Mutations at a nanobody interface with an archaeal YCII-related protein

The site on this target sets a mixed problem. Greasy side chains lie among positively charged ones, and a loop exposes backbone that can hydrogen-bond. A binder must cover the grease without burying charge unpaired. The target is a YCII-related domain-containing protein from Nitrososphaerota, and the binder is a nanobody. The binding changes below reflect how a structure prediction model scored each mutant's interface; the structures are modelled too, and nothing was measured.

Target sequence: MPYFVVLLETIAGVEPTQNQRRSHLDHLASLKARGILFASGRFKDGSGGLYILEAKNIEEARSLAESDPYVKFGLRRCTVKEWDRVY
Starting nanobody sequence: QVQLVESGGGLVQAEGSLRLSCLVSGDISSFYLMGWYRQAPGKQREFVARIASAGITNYADSVRGRFTISKDNSKKTLYLQMGSLQPEDTAVYYCRLVSRGDYWGQGTQVTVSS

A model of the two together, with the target as the first chain:
């Protein structure tokens, strides 16, 4: 299964509500339960975070990323890139 | 480059209505969010309304039910329909577009008389 990085970047003056944060965490938990979330984490500088998916192709990875409440609600900039894991 | 030009401001009587427009020089369909912000004299700029590219809207509590944000991609225009205007809505209203960049208009004055 190919790997894909989903990069989420903060937008100045745009903060998720508590419910929106919970919905995002539920999205990640669902991906983990399906066995397709390889890793997830926040950047320590507060600029955002990323998670890494296992998916069939870039189209599936983008669809999964776009279902993220943070992306649907326009709370983060989102970039999806295929990732060739070397180690 | 993206440029934003607001229009539609002016003087209006309390309980009146105005529609603000924001013309975008660029592709409106490739953004993450667009929004309206306002700044009253002596106050900090505050959020009014936003629309995500998927069409999901959010409003400040002070305007919910009175203001409506919308966009027209074919006209490259963001709108703010303002109803039931009150003197405390008096401010300069700014359009914002967030894509890879973060762009602001020059603002349009709205003055609500009692």
């Amino acid at each position: 299964m190919p790997y894909f990085v989903v990069l989420l970047e903060t937008i100045a003056g745009v903060e998720p509500t508590q419910n929106q944060r919970r919905s995002h965490l539920d999205h990640l938990a669902s991906l983990k339960a399906r066995g397709i979330l390889f890793a997830s984490g926040r950047f320590k500088d507060g600029s955002g975070g990323l998670y890494i998916l296992e998916a069939k192709n870039i189209e599936e990875a983008r669809s999964l990323a776009e279902s993220d409440p943070y992306v649907k609600f326009g709370l983060r900039r989102c970039t999806v890139k295929e990732w060739d894991r070397v180690y | 480059q993206v440029q934003l030009v607001e229009s539609g401001g002016g003087l209006v009587q309390a309980e009146g209505s105005l529609r603000l427009s924001c013309l975008v020089s660029g592709d409106i369909s490739s953004f993450y969010l667009m929004g309206w912000y306002r700044q009253a004299p002596g106050k900090q700029r505050e959020f009014v309304a936003r629309i995500a590219s998927a069409g999901i809207t959010n409003y400040a509590d002070s305007v919910r039910g009175r203001f409506t944000i919308s966009k027209d991609n074919s006209k490259k225009t963001l709108y703010l329909q303002m109803g039931s205007l009150q003197p405390e809505d008096t401010a300069v209203y700014y359009c914002r577009l967030v894509s890879r960049g973060d762009y602001w208009g020059q603002g349009t004055q709205v003055t609500v008389s009692s």

Residues are numbered sequentially along each chain. The target's site combines a loop (I11 to V14), the end of a helix (K72, F73), the loop after it (G74 to R76), and strand residues E9 and R77. In the starting model, the binder's CDR1 residues Y32 and L33 met R77 and I11, while A52 and I56 in CDR2 covered F73. In CDR3, the R96 side chain hydrogen-bonded to the backbone of A12, V98 lay against I11 and R77, the S99 backbone hydrogen-bonded to R77, and R100 formed a salt bridge with E9.

1. The first mutation was D102→T, near the end of the binder's CDR3. D102 made only light contact with the target's A12 and R77. Predicted affinity decreased, and the working design stayed as it was. The mutant's interface was not modelled confidently enough to read contacts. Threonine has no negative charge to offer R77, which may account for the loss.

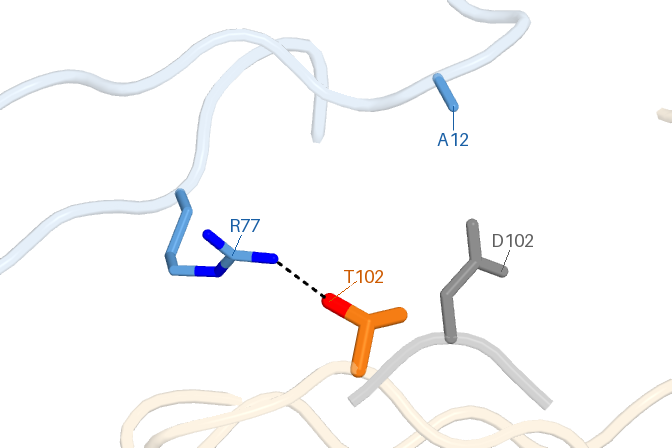
Close-up of D102→T near target residues A12 and R77, with the old side chain gray, the new one orange and the target blue. Dashes in these pictures mark polar contacts in a single prediction; the description keeps to bonds found in a majority of the models.

2. In CDR2, I56→Y replaced an aliphatic side chain that rested on the target's K72 and F73. Predicted affinity increased, and Y56 entered the working design. The tyrosine covered the same two residues, so the contacts alone do not explain the gain.

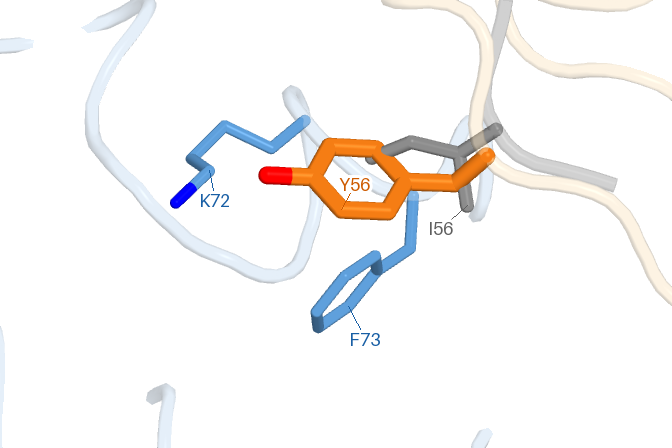
Close-up of I56→Y beside target residues K72 and F73.

3. L33→F enlarged a CDR1 side chain that sat against I11 and V14, two greasy residues of the target loop. Predicted affinity decreased, so L33 was kept. No reliable contacts could be read for F33. Phenylalanine is greasy too, so polarity is not the issue; its extra bulk may have fitted poorly in this version of the binder.

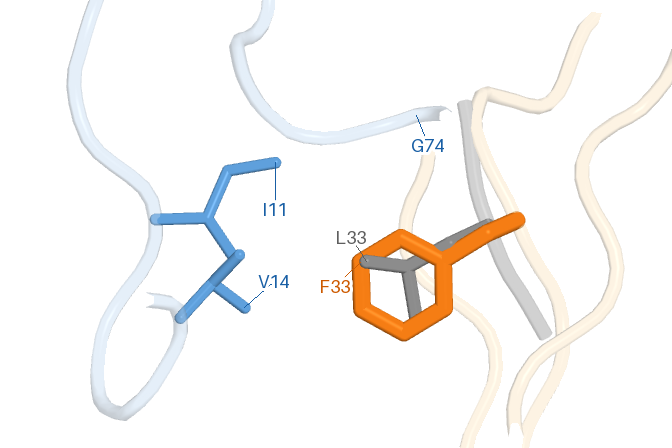
Close-up of L33→F with target residues I11, V14 and G74.

4. Next door in CDR1, Y32→V removed a large aromatic side chain. Y32 had lain against the target's R77 and C78 and hydrogen-bonded to the backbone of C78. Even with that bond gone, predicted affinity increased, and V32 was carried forward. The valine touched G74 and R77 instead. A smaller, nonpolar side chain may simply suit this spot better.

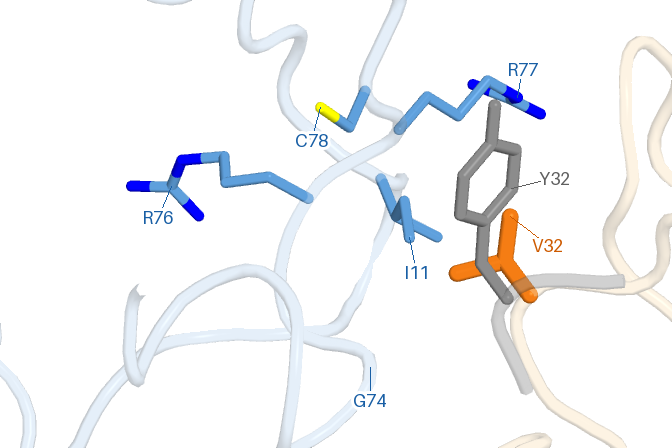
Close-up of Y32→V with target residues I11, G74, R76, R77 and C78.

5. D102→S returned to the CDR3 aspartate, which now grazed only R77 on the target. Predicted affinity fell sharply, and D102 remained. The contacts of S102 could not be read with confidence. Like threonine, serine is uncharged, so the loss again fits a useful negative charge near R77.

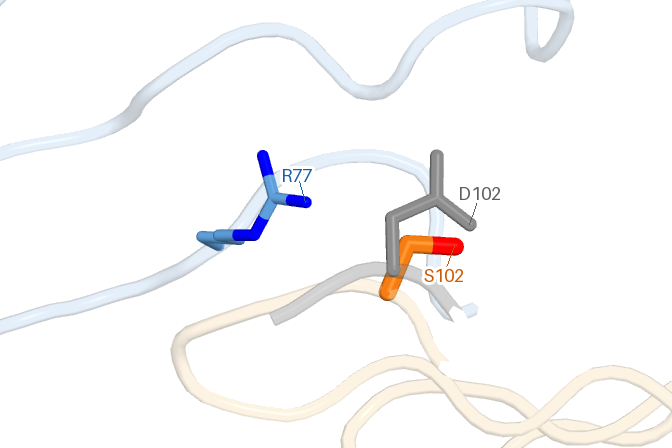
Close-up of D102→S near target residue R77.

6. This mutant carried two mutations, R50→I in CDR2 and V98→L in CDR3. R50 had rested on the target's V14, and V98 on I11. Predicted affinity dropped by a large margin, and neither change was kept. The model gave no dependable view of either new residue. Because the mutations were made together, the loss cannot be assigned to one of them.

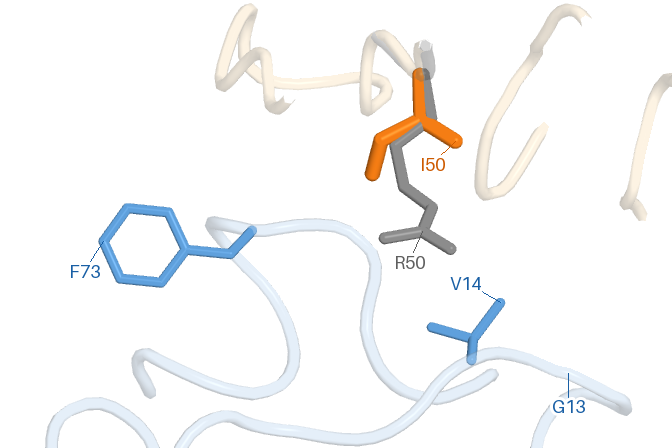
Close-up of R50→I, laid onto the earlier design's pose, with target residues G13, V14 and F73.

7. S99→D altered a CDR3 residue whose backbone, not its side chain, hydrogen-bonded to the target's R77. The result was a large decrease in predicted affinity, and S99 stayed. No trustworthy contacts emerged for D99. A negative charge might have been expected to suit R77, so the contacts leave this loss unexplained.

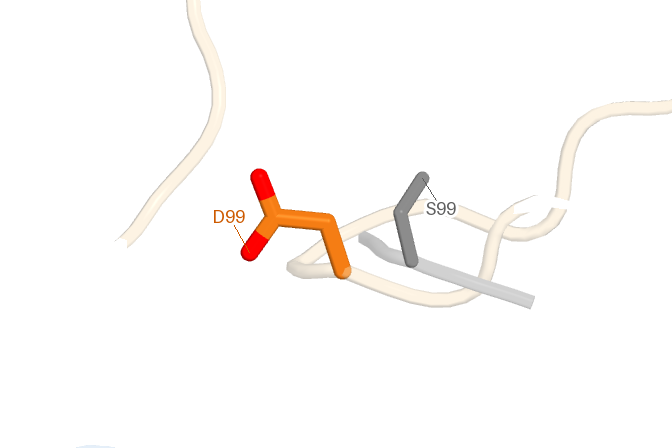
Close-up of S99→D, where no target residue is close enough to be drawn.

8. L33→P put a proline in CDR1 where leucine had been resting on the target's V14. Predicted affinity decreased greatly, and the working design kept L33. The pose was too uncertain to show what P33 touched. Proline is smaller than leucine and stiffens the backbone, either of which could disturb this contact.

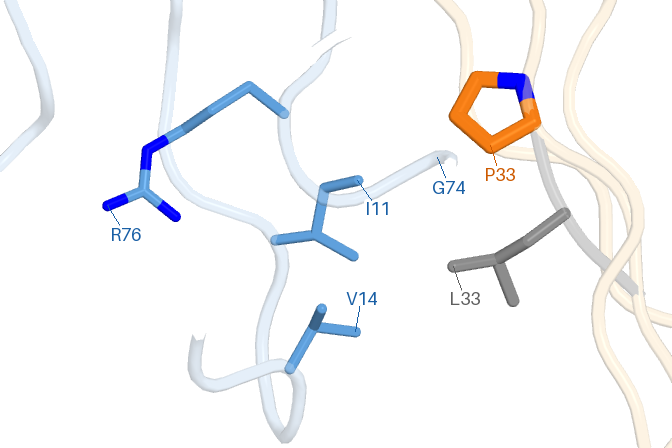
Close-up of L33→P with target residues I11, V14, G74 and R76.

9. L33→F came back, this time with N58→S in CDR2 and with V32 already in place. L33 had been touching V14, while N58 had no steady contact with the target. Predicted affinity increased by a large margin, and both mutations joined the working design. F33 now covered I11 as well as V14, and S58 came lightly near Q20. The wider greasy contact probably helped, but the share owed to N58→S is unknown. Why F33 fared better here than before is also open: both V32 and S58 were new to its surroundings.

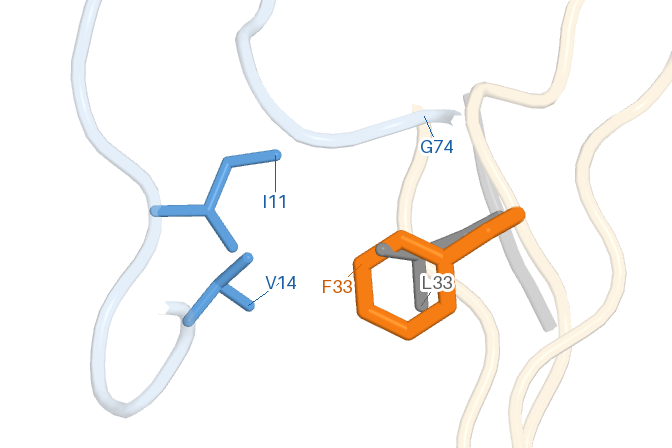
Close-up of L33→F with target residues I11, V14 and G74.

10. R96→L removed the CDR3 arginine whose side chain hydrogen-bonded to the backbone of A12 in the target loop. Predicted affinity fell by a large amount, and R96 was retained. L96 had no steady contact with the target. Elsewhere, D102 gained a salt bridge with R77, while the backbone hydrogen bond from G101 to R77 disappeared. Leucine's side chain cannot hydrogen-bond, and the new salt bridge evidently did not make up for that in the prediction.

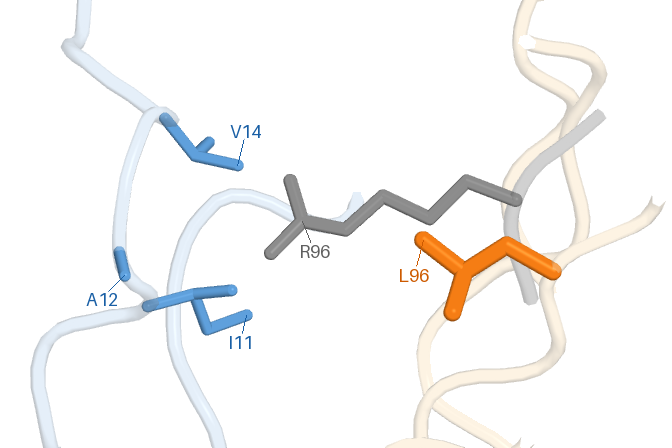
Close-up of R96→L with target residues I11, A12 and V14.

11. F33→R exchanged the CDR1 aromatic, which lay on I11 and V14, for a long, positively charged side chain. Predicted affinity decreased strongly, leaving F33 in place. The arginine's contacts were not confidently modelled. Setting a charge against two greasy target residues is the likely problem.

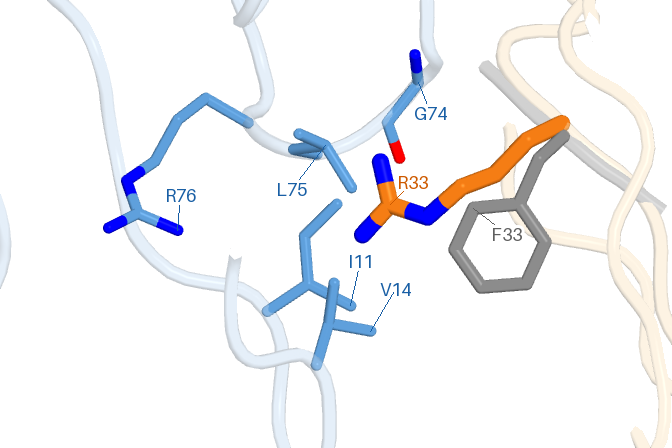
Close-up of F33→R, laid onto the earlier design's pose, with target residues I11, V14, G74, L75 and R76.

12. G101→D added a side chain to a CDR3 glycine whose backbone hydrogen-bonded to the target's R77. Predicted affinity was essentially unchanged, and the working design kept G101. D101 made only slight contact with R77, and the backbone bond was no longer seen. The attraction between opposite charges may have offset its loss.

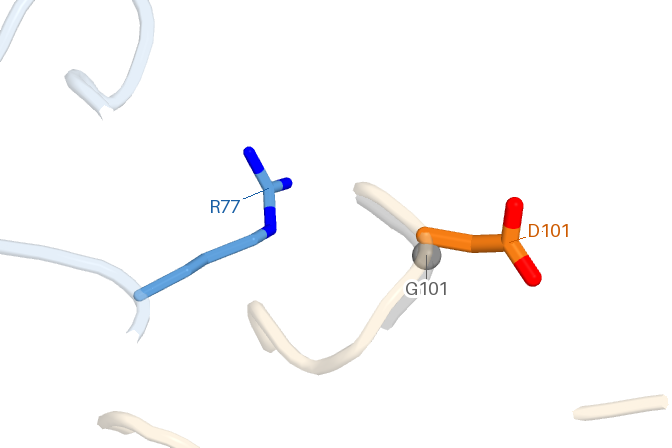
Close-up of G101→D near target residue R77.

13. Two CDR2 mutations were combined, R50→E and Y56→F. R50 lightly touched V14, F73, G74 and L75 on the target; Y56 covered K72 and F73. Predicted affinity plunged, and both original residues were kept. Neither new side chain had a reliable pose. E50 reverses a charge while F56 only loses a hydroxyl, but this mutant cannot show which mattered.

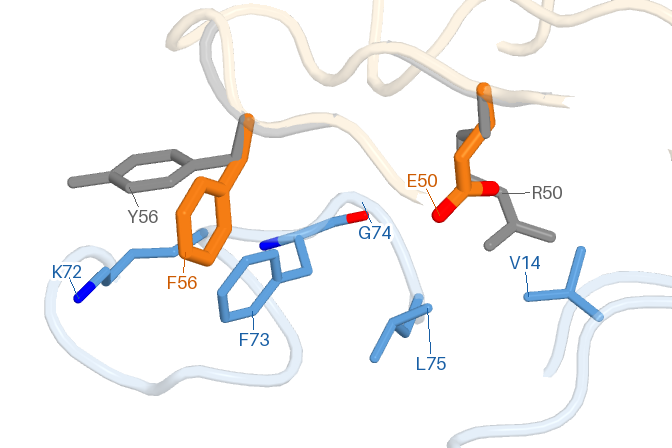
Close-up of Y56→F and R50→E, laid onto the earlier design's pose, with target residues V14, K72, F73, G74 and L75.

14. R50→W tested position 50 alone, replacing the arginine and its light contacts with V14, F73, G74 and L75. Predicted affinity again decreased greatly, so R50 stayed. W50 could not be placed with confidence. Tryptophan is bulky and uncharged, but contacts as slight as those of R50 do not explain so large a loss.

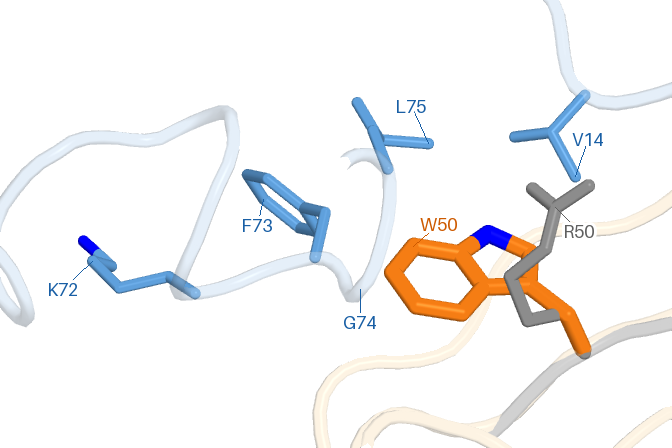
Close-up of R50→W, laid onto the earlier design's pose, with target residues V14, K72, F73, G74 and L75.

15. Y56→Q swapped the CDR2 aromatic on K72 and F73 for a polar, uncharged side chain. There was a large decrease in predicted affinity, and Y56 was kept. No contacts of Q56 could be read reliably. Glutamine's polar end is a poor match for the greasy face of F73, which probably contributed.

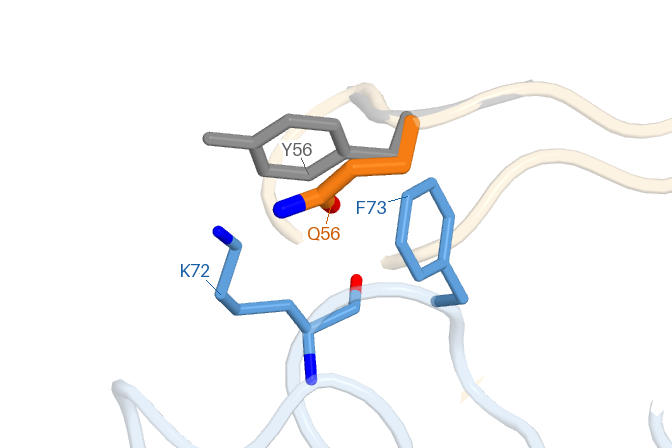
Close-up of Y56→Q, laid onto the earlier design's pose, with target residues K72 and F73.

16. Y56→L tried an aliphatic side chain at the same place, against the same K72 and F73. Predicted affinity held about level, and the working design was left with Y56. L56 still covered both target residues. A greasy side chain of fair size seems to serve here, whether or not it is aromatic.

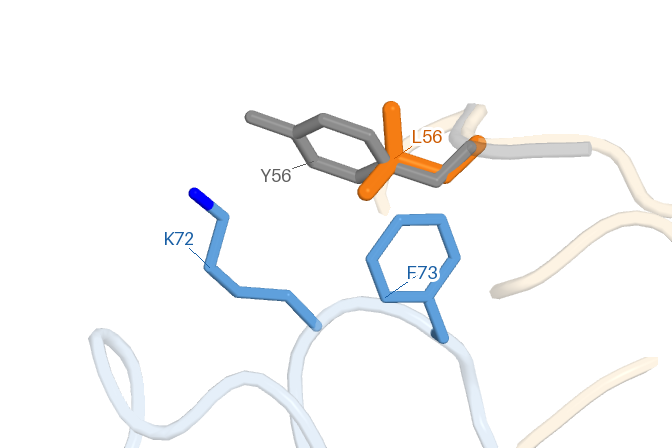
Close-up of Y56→L with target residues K72 and F73.

17. A52→L enlarged a small CDR2 residue that sat on the target's F73. Predicted affinity decreased by a wide margin, and A52 was retained. L52 still reached F73, but Y56 lost its contact with that residue. The larger side chain probably crowded Y56 away.

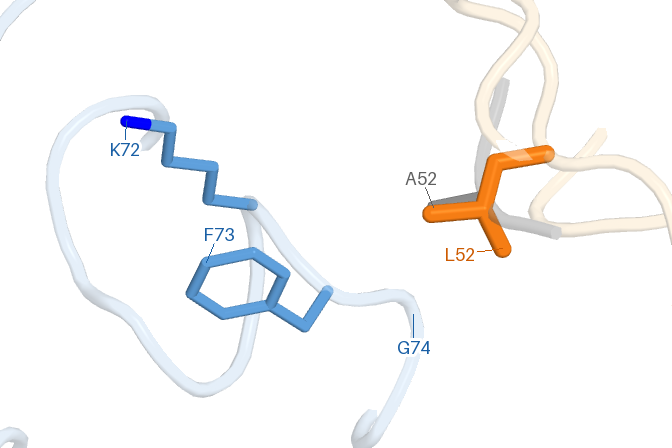
Close-up of A52→L with target residues K72, F73 and G74.

The best design was therefore the one reached with L33→F and N58→S, on top of I56→Y and Y32→V. Its predicted affinity is far higher than the starting design's, though the modelled interface is only moderately confident.

Final nanobody sequence: QVQLVESGGGLVQAEGSLRLSCLVSGDISSFVFMGWYRQAPGKQREFVARIASAGYTSYADSVRGRFTISKDNSKKTLYLQMGSLQPEDTAVYYCRLVSRGDYWGQGTQVTVSS

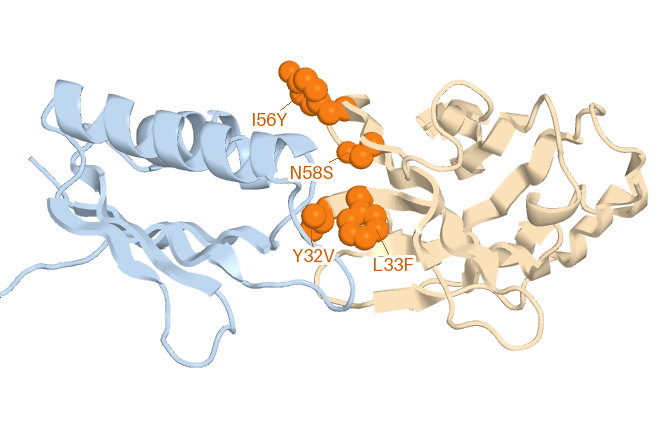
The whole final complex, with the target pale blue, the binder pale orange, and the side chains that differ from the start shown as orange spheres.

The predictions favor a binder that covers this target's two greasy areas and meets its polar edge with a few specific contacts. Against I11 and V14, position 33 wants a large greasy side chain; arginine and proline both failed there, and phenylalanine paid off only alongside V32 and S58. Position 32 favored a small valine over tyrosine. On F73 and K72, position 56 accepts tyrosine or leucine but not glutamine, and position 52 should stay small so that its neighbor keeps its place.

In CDR3, R96 appears to matter for its hydrogen bond to the backbone of A12. Near R77, D102 is best left negatively charged, while position 101 tolerates either glycine or aspartate. S99 should also stay, although aspartate's failure there is unexplained. R50 is similar: every mutant that replaced it lost heavily, but only tryptophan was tried alone. V98 was changed only together with R50, so its own preference remains untested. The main things to avoid are charged or polar side chains over the greasy residues, added bulk at position 52, and the loss of R96 or of the charge on D102.